The binder covered a largely helical, leucine-rich surface of a DUF1844 domain-containing protein, with prolines and charged residues around its rim.

Target sequence: MAEVPPGGTLAAHVLLDAVVSQSPEAPMADNIAVLELALQRLTPDSGLPDDEIPDPGDTVAAAIVCLSWLAARLAAKSGTSLEEIVGDLREFVDSL

The starting design was a two-helix minibinder of 64 residues: MSKSKRSKERKKIAAQAILFSIFLLQVLLALLADEPKAKERGKNLAKNLQIVADNYEKKIDKED

Here is the predicted structure of the unmutated complex.
Amino acid sequence: MAEVPPGGTLAAHVLLDAVVSQSPEAPMADNIAVLELALQRLTPDSGLPDDEIPDPGDTVAAAIVCLSWLAARLAAKSGTSLEEIVGDLREFVDSL
Amino acid sequence: MSKSKRSKERKKIAAQAILFSIFLLQVLLALLADEPKAKERGKNLAKNLQIVADNYEKKIDKED
Repeated sequence: MAEVPPGGTLAAHVLLDAVVSQSPEAPMADNIAVLELALQRLTPDSGLPDDEIPDPGDTVAAAIVCLSWLAARLAAKSGTSLEEIVGDLREFVDSL
Repeated sequence: MSKSKRSKERKKIAAQAILFSIFLLQVLLALLADEPKAKERGKNLAKNLQIVADNYEKKIDKED
């Protein structure tokens, strides 16, 4: 598995926290605040030292690692191929 | 162009990477959960992400 740089580890946790905190039962303003917090945590507005703030590449790499893990898990649990899962995702994205 | 314009553009690219990453992860998790309203949930998230992105870009454009 590809190695995640230190900034990517922070990005992965912040992205996952944001996703888990989204709730269809919550008011829109609360869900927006969760997204704004994620953005704050991964930018200089966080107050972290600049060398601890992930670059965009680190963020994308962390997201790709998380997506790959989730897609492989879904394929294994559903007894389908990764290619079928990706196809379903493409159709869902196209429907939005 | 100017260093200030390039710095603002880099901040916007970073924000876009963050917000699109959240979108993709949420979509996959909704599919994993076999959520009956996954499409509606995805549309609502996309709308909220656009609001957050627009607000952030306006904030960055106001920086000196």

All structures and outcomes here were computed, with each comparison decided by a predicted interface and none by an assay. Mutations always refer to the binder, and target residues are marked as such.

Design 1 combined I18V, G42Y, K43R and Y56S. Originally, I18 lay against target L39 and L42, G42 grazed target F92 and L96, K43 met target L96, and Y56 met target L39. It was a poorer predicted binder than the start. Y42 settled against target F92 and L96 and V18 kept its partners, but R43 and S56 made only faint contact, which may have outweighed the added packing.

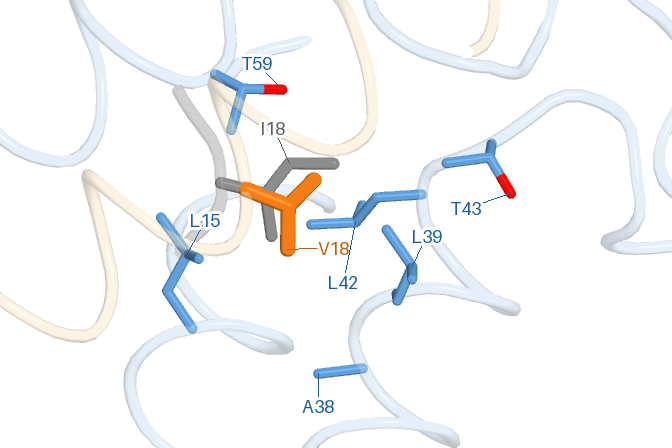
I18V near target L39 and L42, with the old side chain gray, the new one orange and target residues blue. The close-ups each come from a single predicted structure, whose polar contacts are dashed; the description keeps to bonds found in a majority of the models.

Design 2 made L49R and Y56I, at residues touching target L35 and L39, respectively. Predicted binding was essentially unchanged, and the start was retained. R49 only brushed target L35 while I56 still covered target L39, suggesting that neither original side chain was essential.

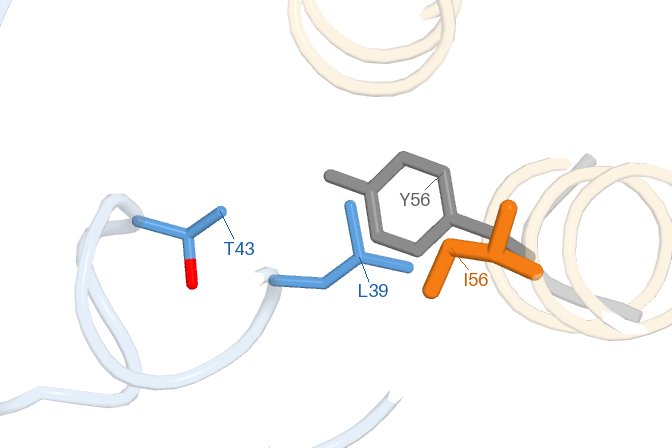
Y56I beside target L39 and T43.

In design 3, Q26S shortened a glutamine resting on target V19. This gave a better predicted binder and was carried forward. S26 scarcely reached that valine, and binder R41 lost its hydrogen bond to the backbone of target Q22. These losses do not explain the gain, although a long polar group may have fitted poorly beside a nonpolar one.

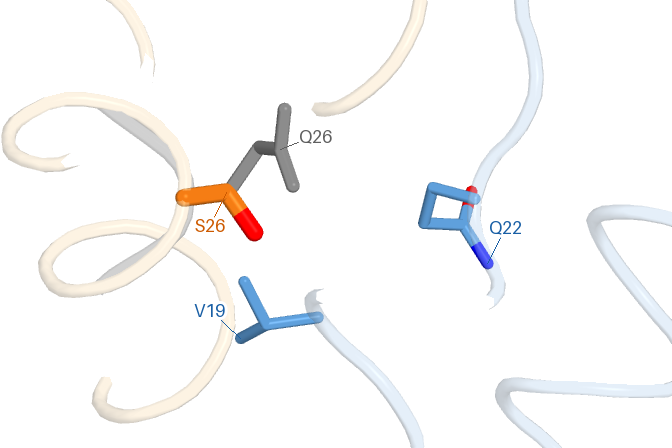
Q26S beside target V19 and Q22.

Design 4 paired F23K with L28V. F23 had contacted target L96, and L28 target L67, L70 and A71. The result was a poorer predicted binder than design 3. K23 stayed against target L96, while V28 exchanged target A71 for L89. Either a charge on nonpolar surface or reduced filling could have been responsible.

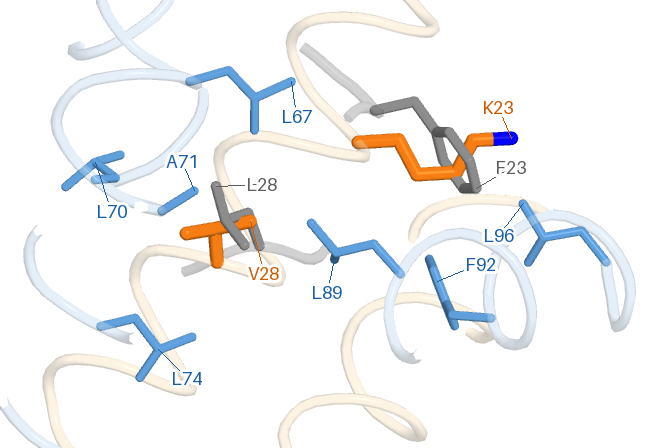
L28V and F23K with target L67, L70, A71, L89 and L96.

Design 5 introduced A14P and L31R where the binder touched target P56 and L89, respectively. It was a poorer predicted binder, even though R31 reached target L74 and formed a salt bridge with target D88. P14 still met target P56, but proline lacks a backbone hydrogen-bond donor and may have strained the first helix.

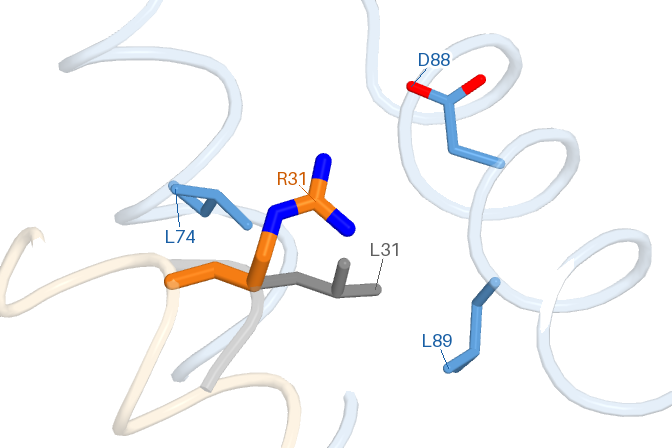
L31R among target L74, D88 and L89.

Design 6 changed only the alanine against target P56, through A14Q. It was a comparable predicted binder, so design 3 remained the best design so far. Q14 added hydrogen bonds to target T59 and the backbone of target P54, perhaps just repaying the cost of shedding water.

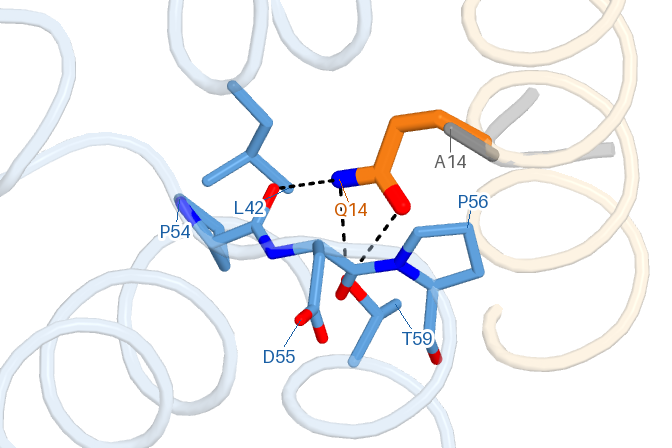
A14Q near target P54, P56 and T59.

L49V, in design 7, trimmed a leucine lying against target L35. Predicted binding held steady, and the mutation was not adopted. Valine made only marginal contact, again suggesting that close packing here mattered little.

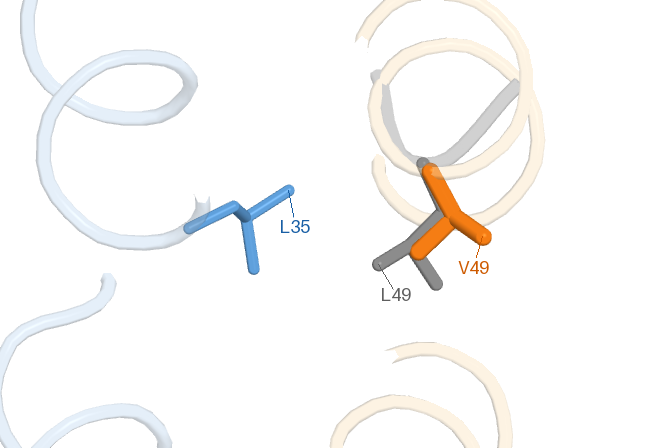
L49V beside target L35.

Design 8 repeated L49V beside target L35 and added N55R, whose asparagine had hardly reached target E36. A better predicted binder resulted, and both mutations were kept. R55 formed a salt bridge with target E36. Because L49V alone had been neutral, the longer, positively charged side chain probably supplied the gain.

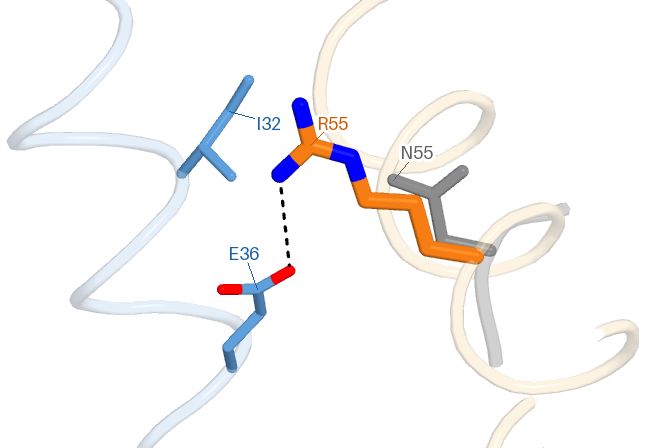
N55R with target I32 and E36.

Design 9 carried L19F and L24V. L19 had rested on target L35 and L39, and L24 on target L67. This was a far poorer predicted binder than design 8. Both replacements kept those partners, leaving the large drop mostly unexplained; crowding by the ring or looser packing by valine was possible.

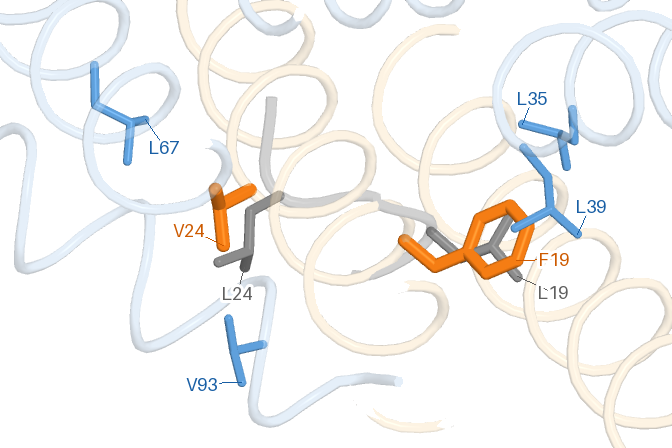
L19F and L24V with target L35, L39 and L67.

In design 10, I18Y altered a contact with target L39 and L42, and I22V one with target L15, A18 and L35. The pair yielded a poorer predicted binder. Y18 reached further and hydrogen-bonded to the backbone of target L35, but V22 lost that residue, and binder L19 and V52 lost target L39. The bulky ring may have disturbed neighbouring packing, or valine may have left a gap.

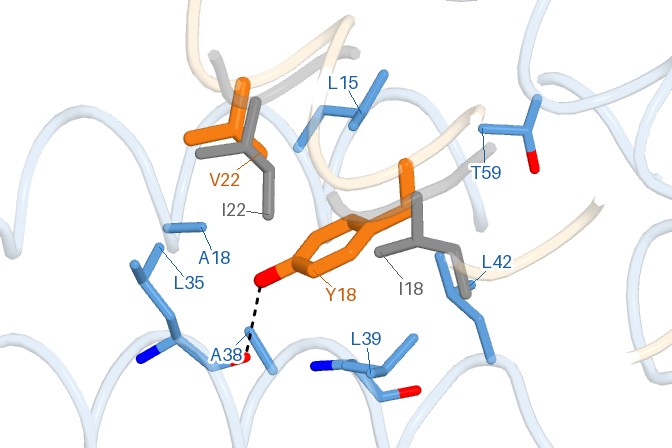
I18Y and I22V among target L15, A18, L35, L39 and L42.

Design 11 made L28K, at a leucine against target L67 and L70, and Y56Q, at the tyrosine on target L39. It proved a far poorer predicted binder. Both new residues retained these neighbours, so burying lysine's charge among leucines was a likely cost, though its effect was not isolated.

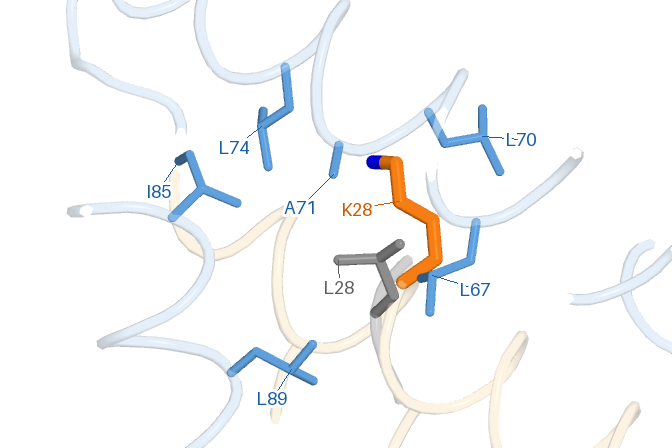
L28K among target L67, L70, L74 and L89.

Design 12 combined L25F and A38P. L25 had touched target L15, V19, C66 and L67, whereas binder A38 had no lasting contact. Predicted binding was about the same, and neither mutation was kept. F25 additionally reached target L16, A63 and L70, suggesting room for a ring without an evident benefit.

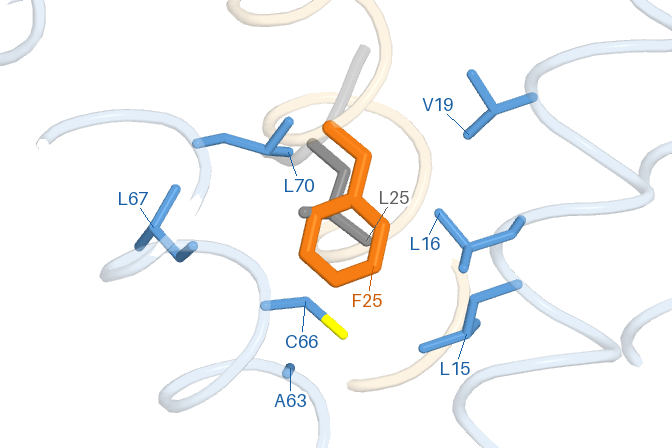
L25F among target L15, L16, V19, A63, C66, L67 and L70.

Design 13 placed I18W at the contact with target L39 and L42, and I51L at the contact with target I32. The outcome was a far poorer predicted binder. L51 kept its partner, but W18 spread onto target L35 and A38 while binder I22 lost target A18 and L35. Tryptophan plausibly crowded out its neighbour.

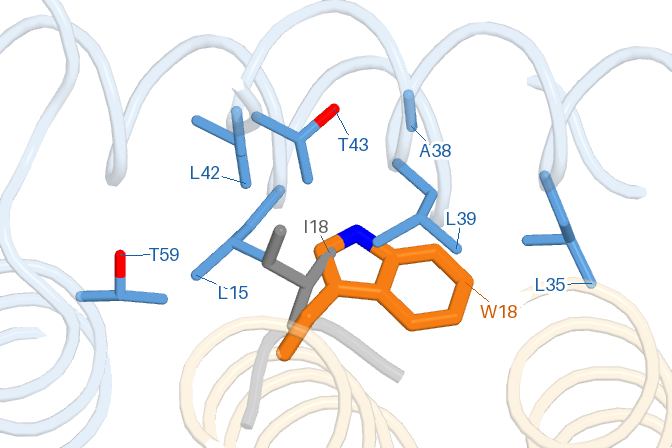
I18W against target L35, A38, L39 and L42.

Design 14 introduced A15R and I22L. Binder A15 had met target L39, and I22 target L15, A18 and L35. This too was a far poorer predicted binder. R15 remained by target L39, L22 retained only target L15, and the salt bridge from binder R55 disappeared. Arginine's bulk or leucine's different branching may have shifted the binder.

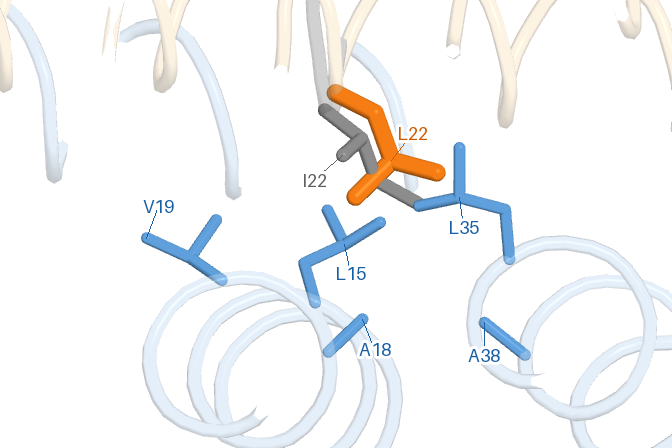
I22L near target L15, A18 and L35.

Design 15 brought together A14Q, Q16K, L29A and K39E. A14 had touched target P56 and K39 target F92; L29 had skimmed target V19 and L70, and Q16 had no regular partner. It was a better predicted binder and replaced design 8 as the best design so far. The mutated positions kept similar contacts, while binder F20 gained target V93 and some contacts elsewhere were lost. The contacts offered no clear explanation, and no single mutation could be credited.

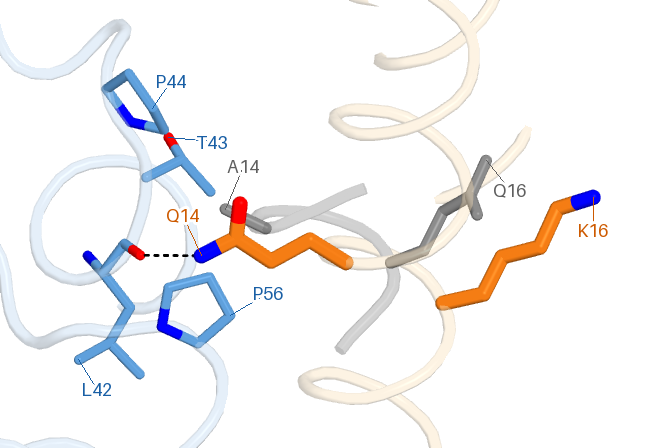
A14Q and Q16K with target L42, T43, P44 and P56.

Design 16 made I18V and R41N. I18 had lain against target L39 and L42, and R41 had hydrogen-bonded to the backbone of target Q22. The pair produced a better predicted binder and was carried forward. V18 added target A38, N41 rested on target P24, and binder R10, K11 and I13 gained contacts with the target's rim prolines. Valine may have let the helix sit closer, but it also appeared in the poorer design 1, so any benefit was uncertain or dependent on context.

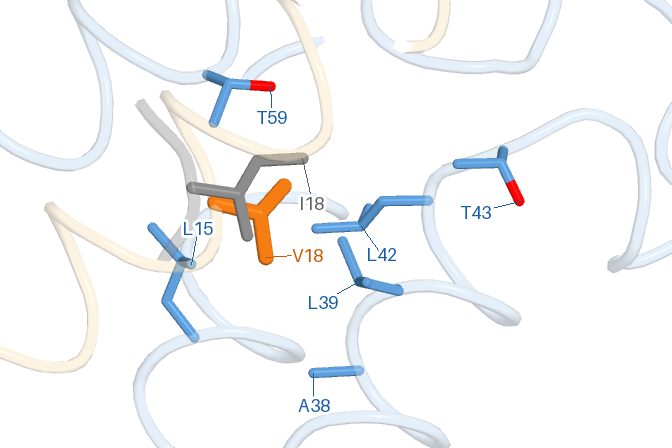
I18V beside target A38, L39 and L42.

In design 17, I13A shortened a residue on target P56, and A53L enlarged one without a persistent contact. As a predicted binder it roughly matched design 16, which was retained. A13 still touched target P56 and L53 gained no partner, suggesting little need for bulk at either position.

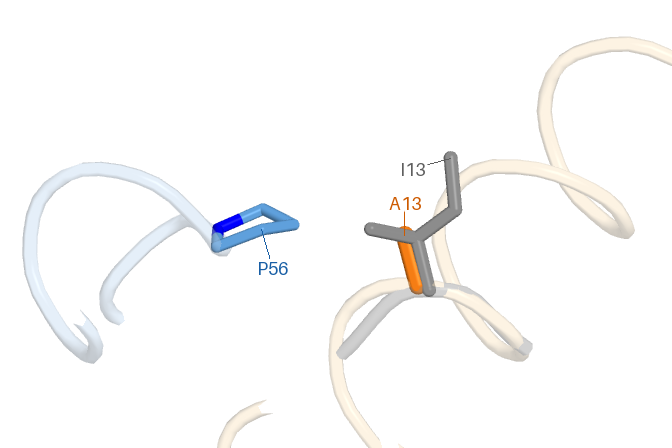
I13A beside target P56.

Design 18 made I60V at a residue lying clear of the target. Predicted binding was little altered, and the mutation was left out. Valine likewise made no contact, the probable reason for its neutrality.

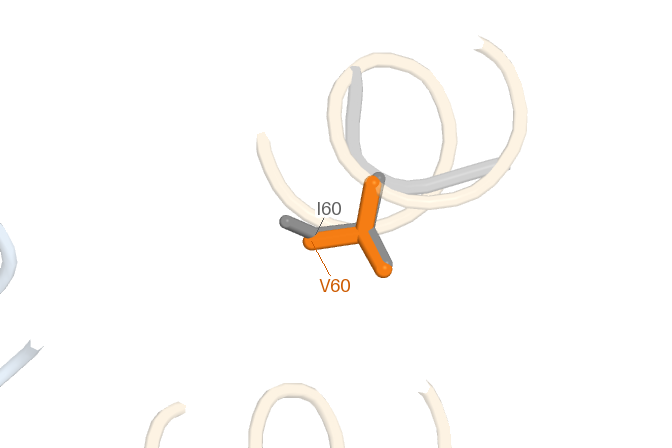
I60V, with no target residue close enough to be drawn.

Design 19 introduced L31E at a leucine touching target L74. It was neither a better nor a poorer predicted binder and was not adopted. E31 preserved the contact, perhaps through its carbon chain while its charge faced solvent.

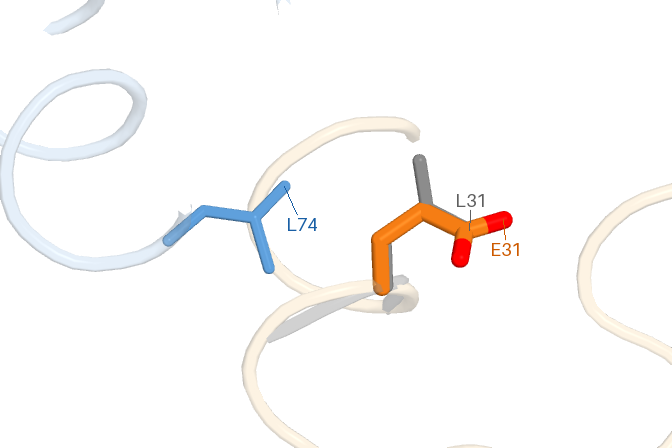
L31E beside target L74.

The best overall was design 16, a far better predicted binder than the start, with a confidently modelled interface. It carried A14Q, Q16K, I18V, Q26S, L29A, K39E, R41N, L49V and N55R.

Final sequence: MSKSKRSKERKKIQAKAVLFSIFLLSVLAALLADEPKAEENGKNLAKNVQIVADRYEKKIDKED

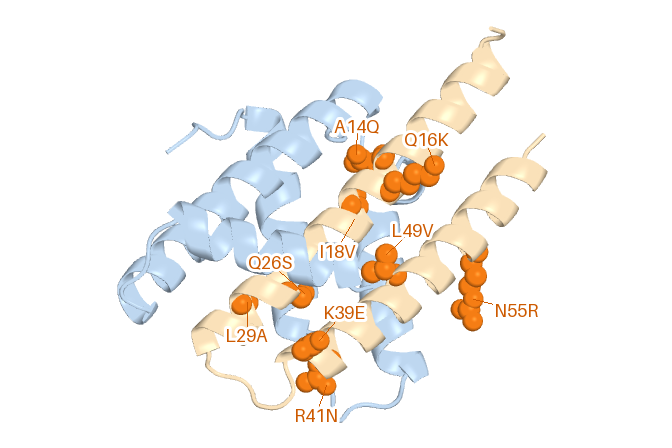
The final complex, with the target pale blue, the binder pale orange and side chains differing from the start as orange spheres.

Overall, the predictions favored a closely fitted nonpolar face on the binder's first helix. V18, L19 and I22 covered the patch around target L35, L39 and L42; L24, L25 and L28 gathered around target L67; and F23 met target F92 and L96. They also favored a small serine at position 26 and arginine at 55 opposite target E36, the two best-isolated gains. Binder positions 13, 49, 53 and 60 tolerated substitution, as did 25 with phenylalanine and 31 with glutamate. The features to avoid were inferred from combined mutations: large aromatics at 18 or 19, lysine at 23 or 28, arginine at 15, proline at 14, and shortened or reshaped side chains at 22, 24 or 28. Predicted binding was best served by mostly aliphatic side chains of the right size at the centre and a complementary charge at the rim.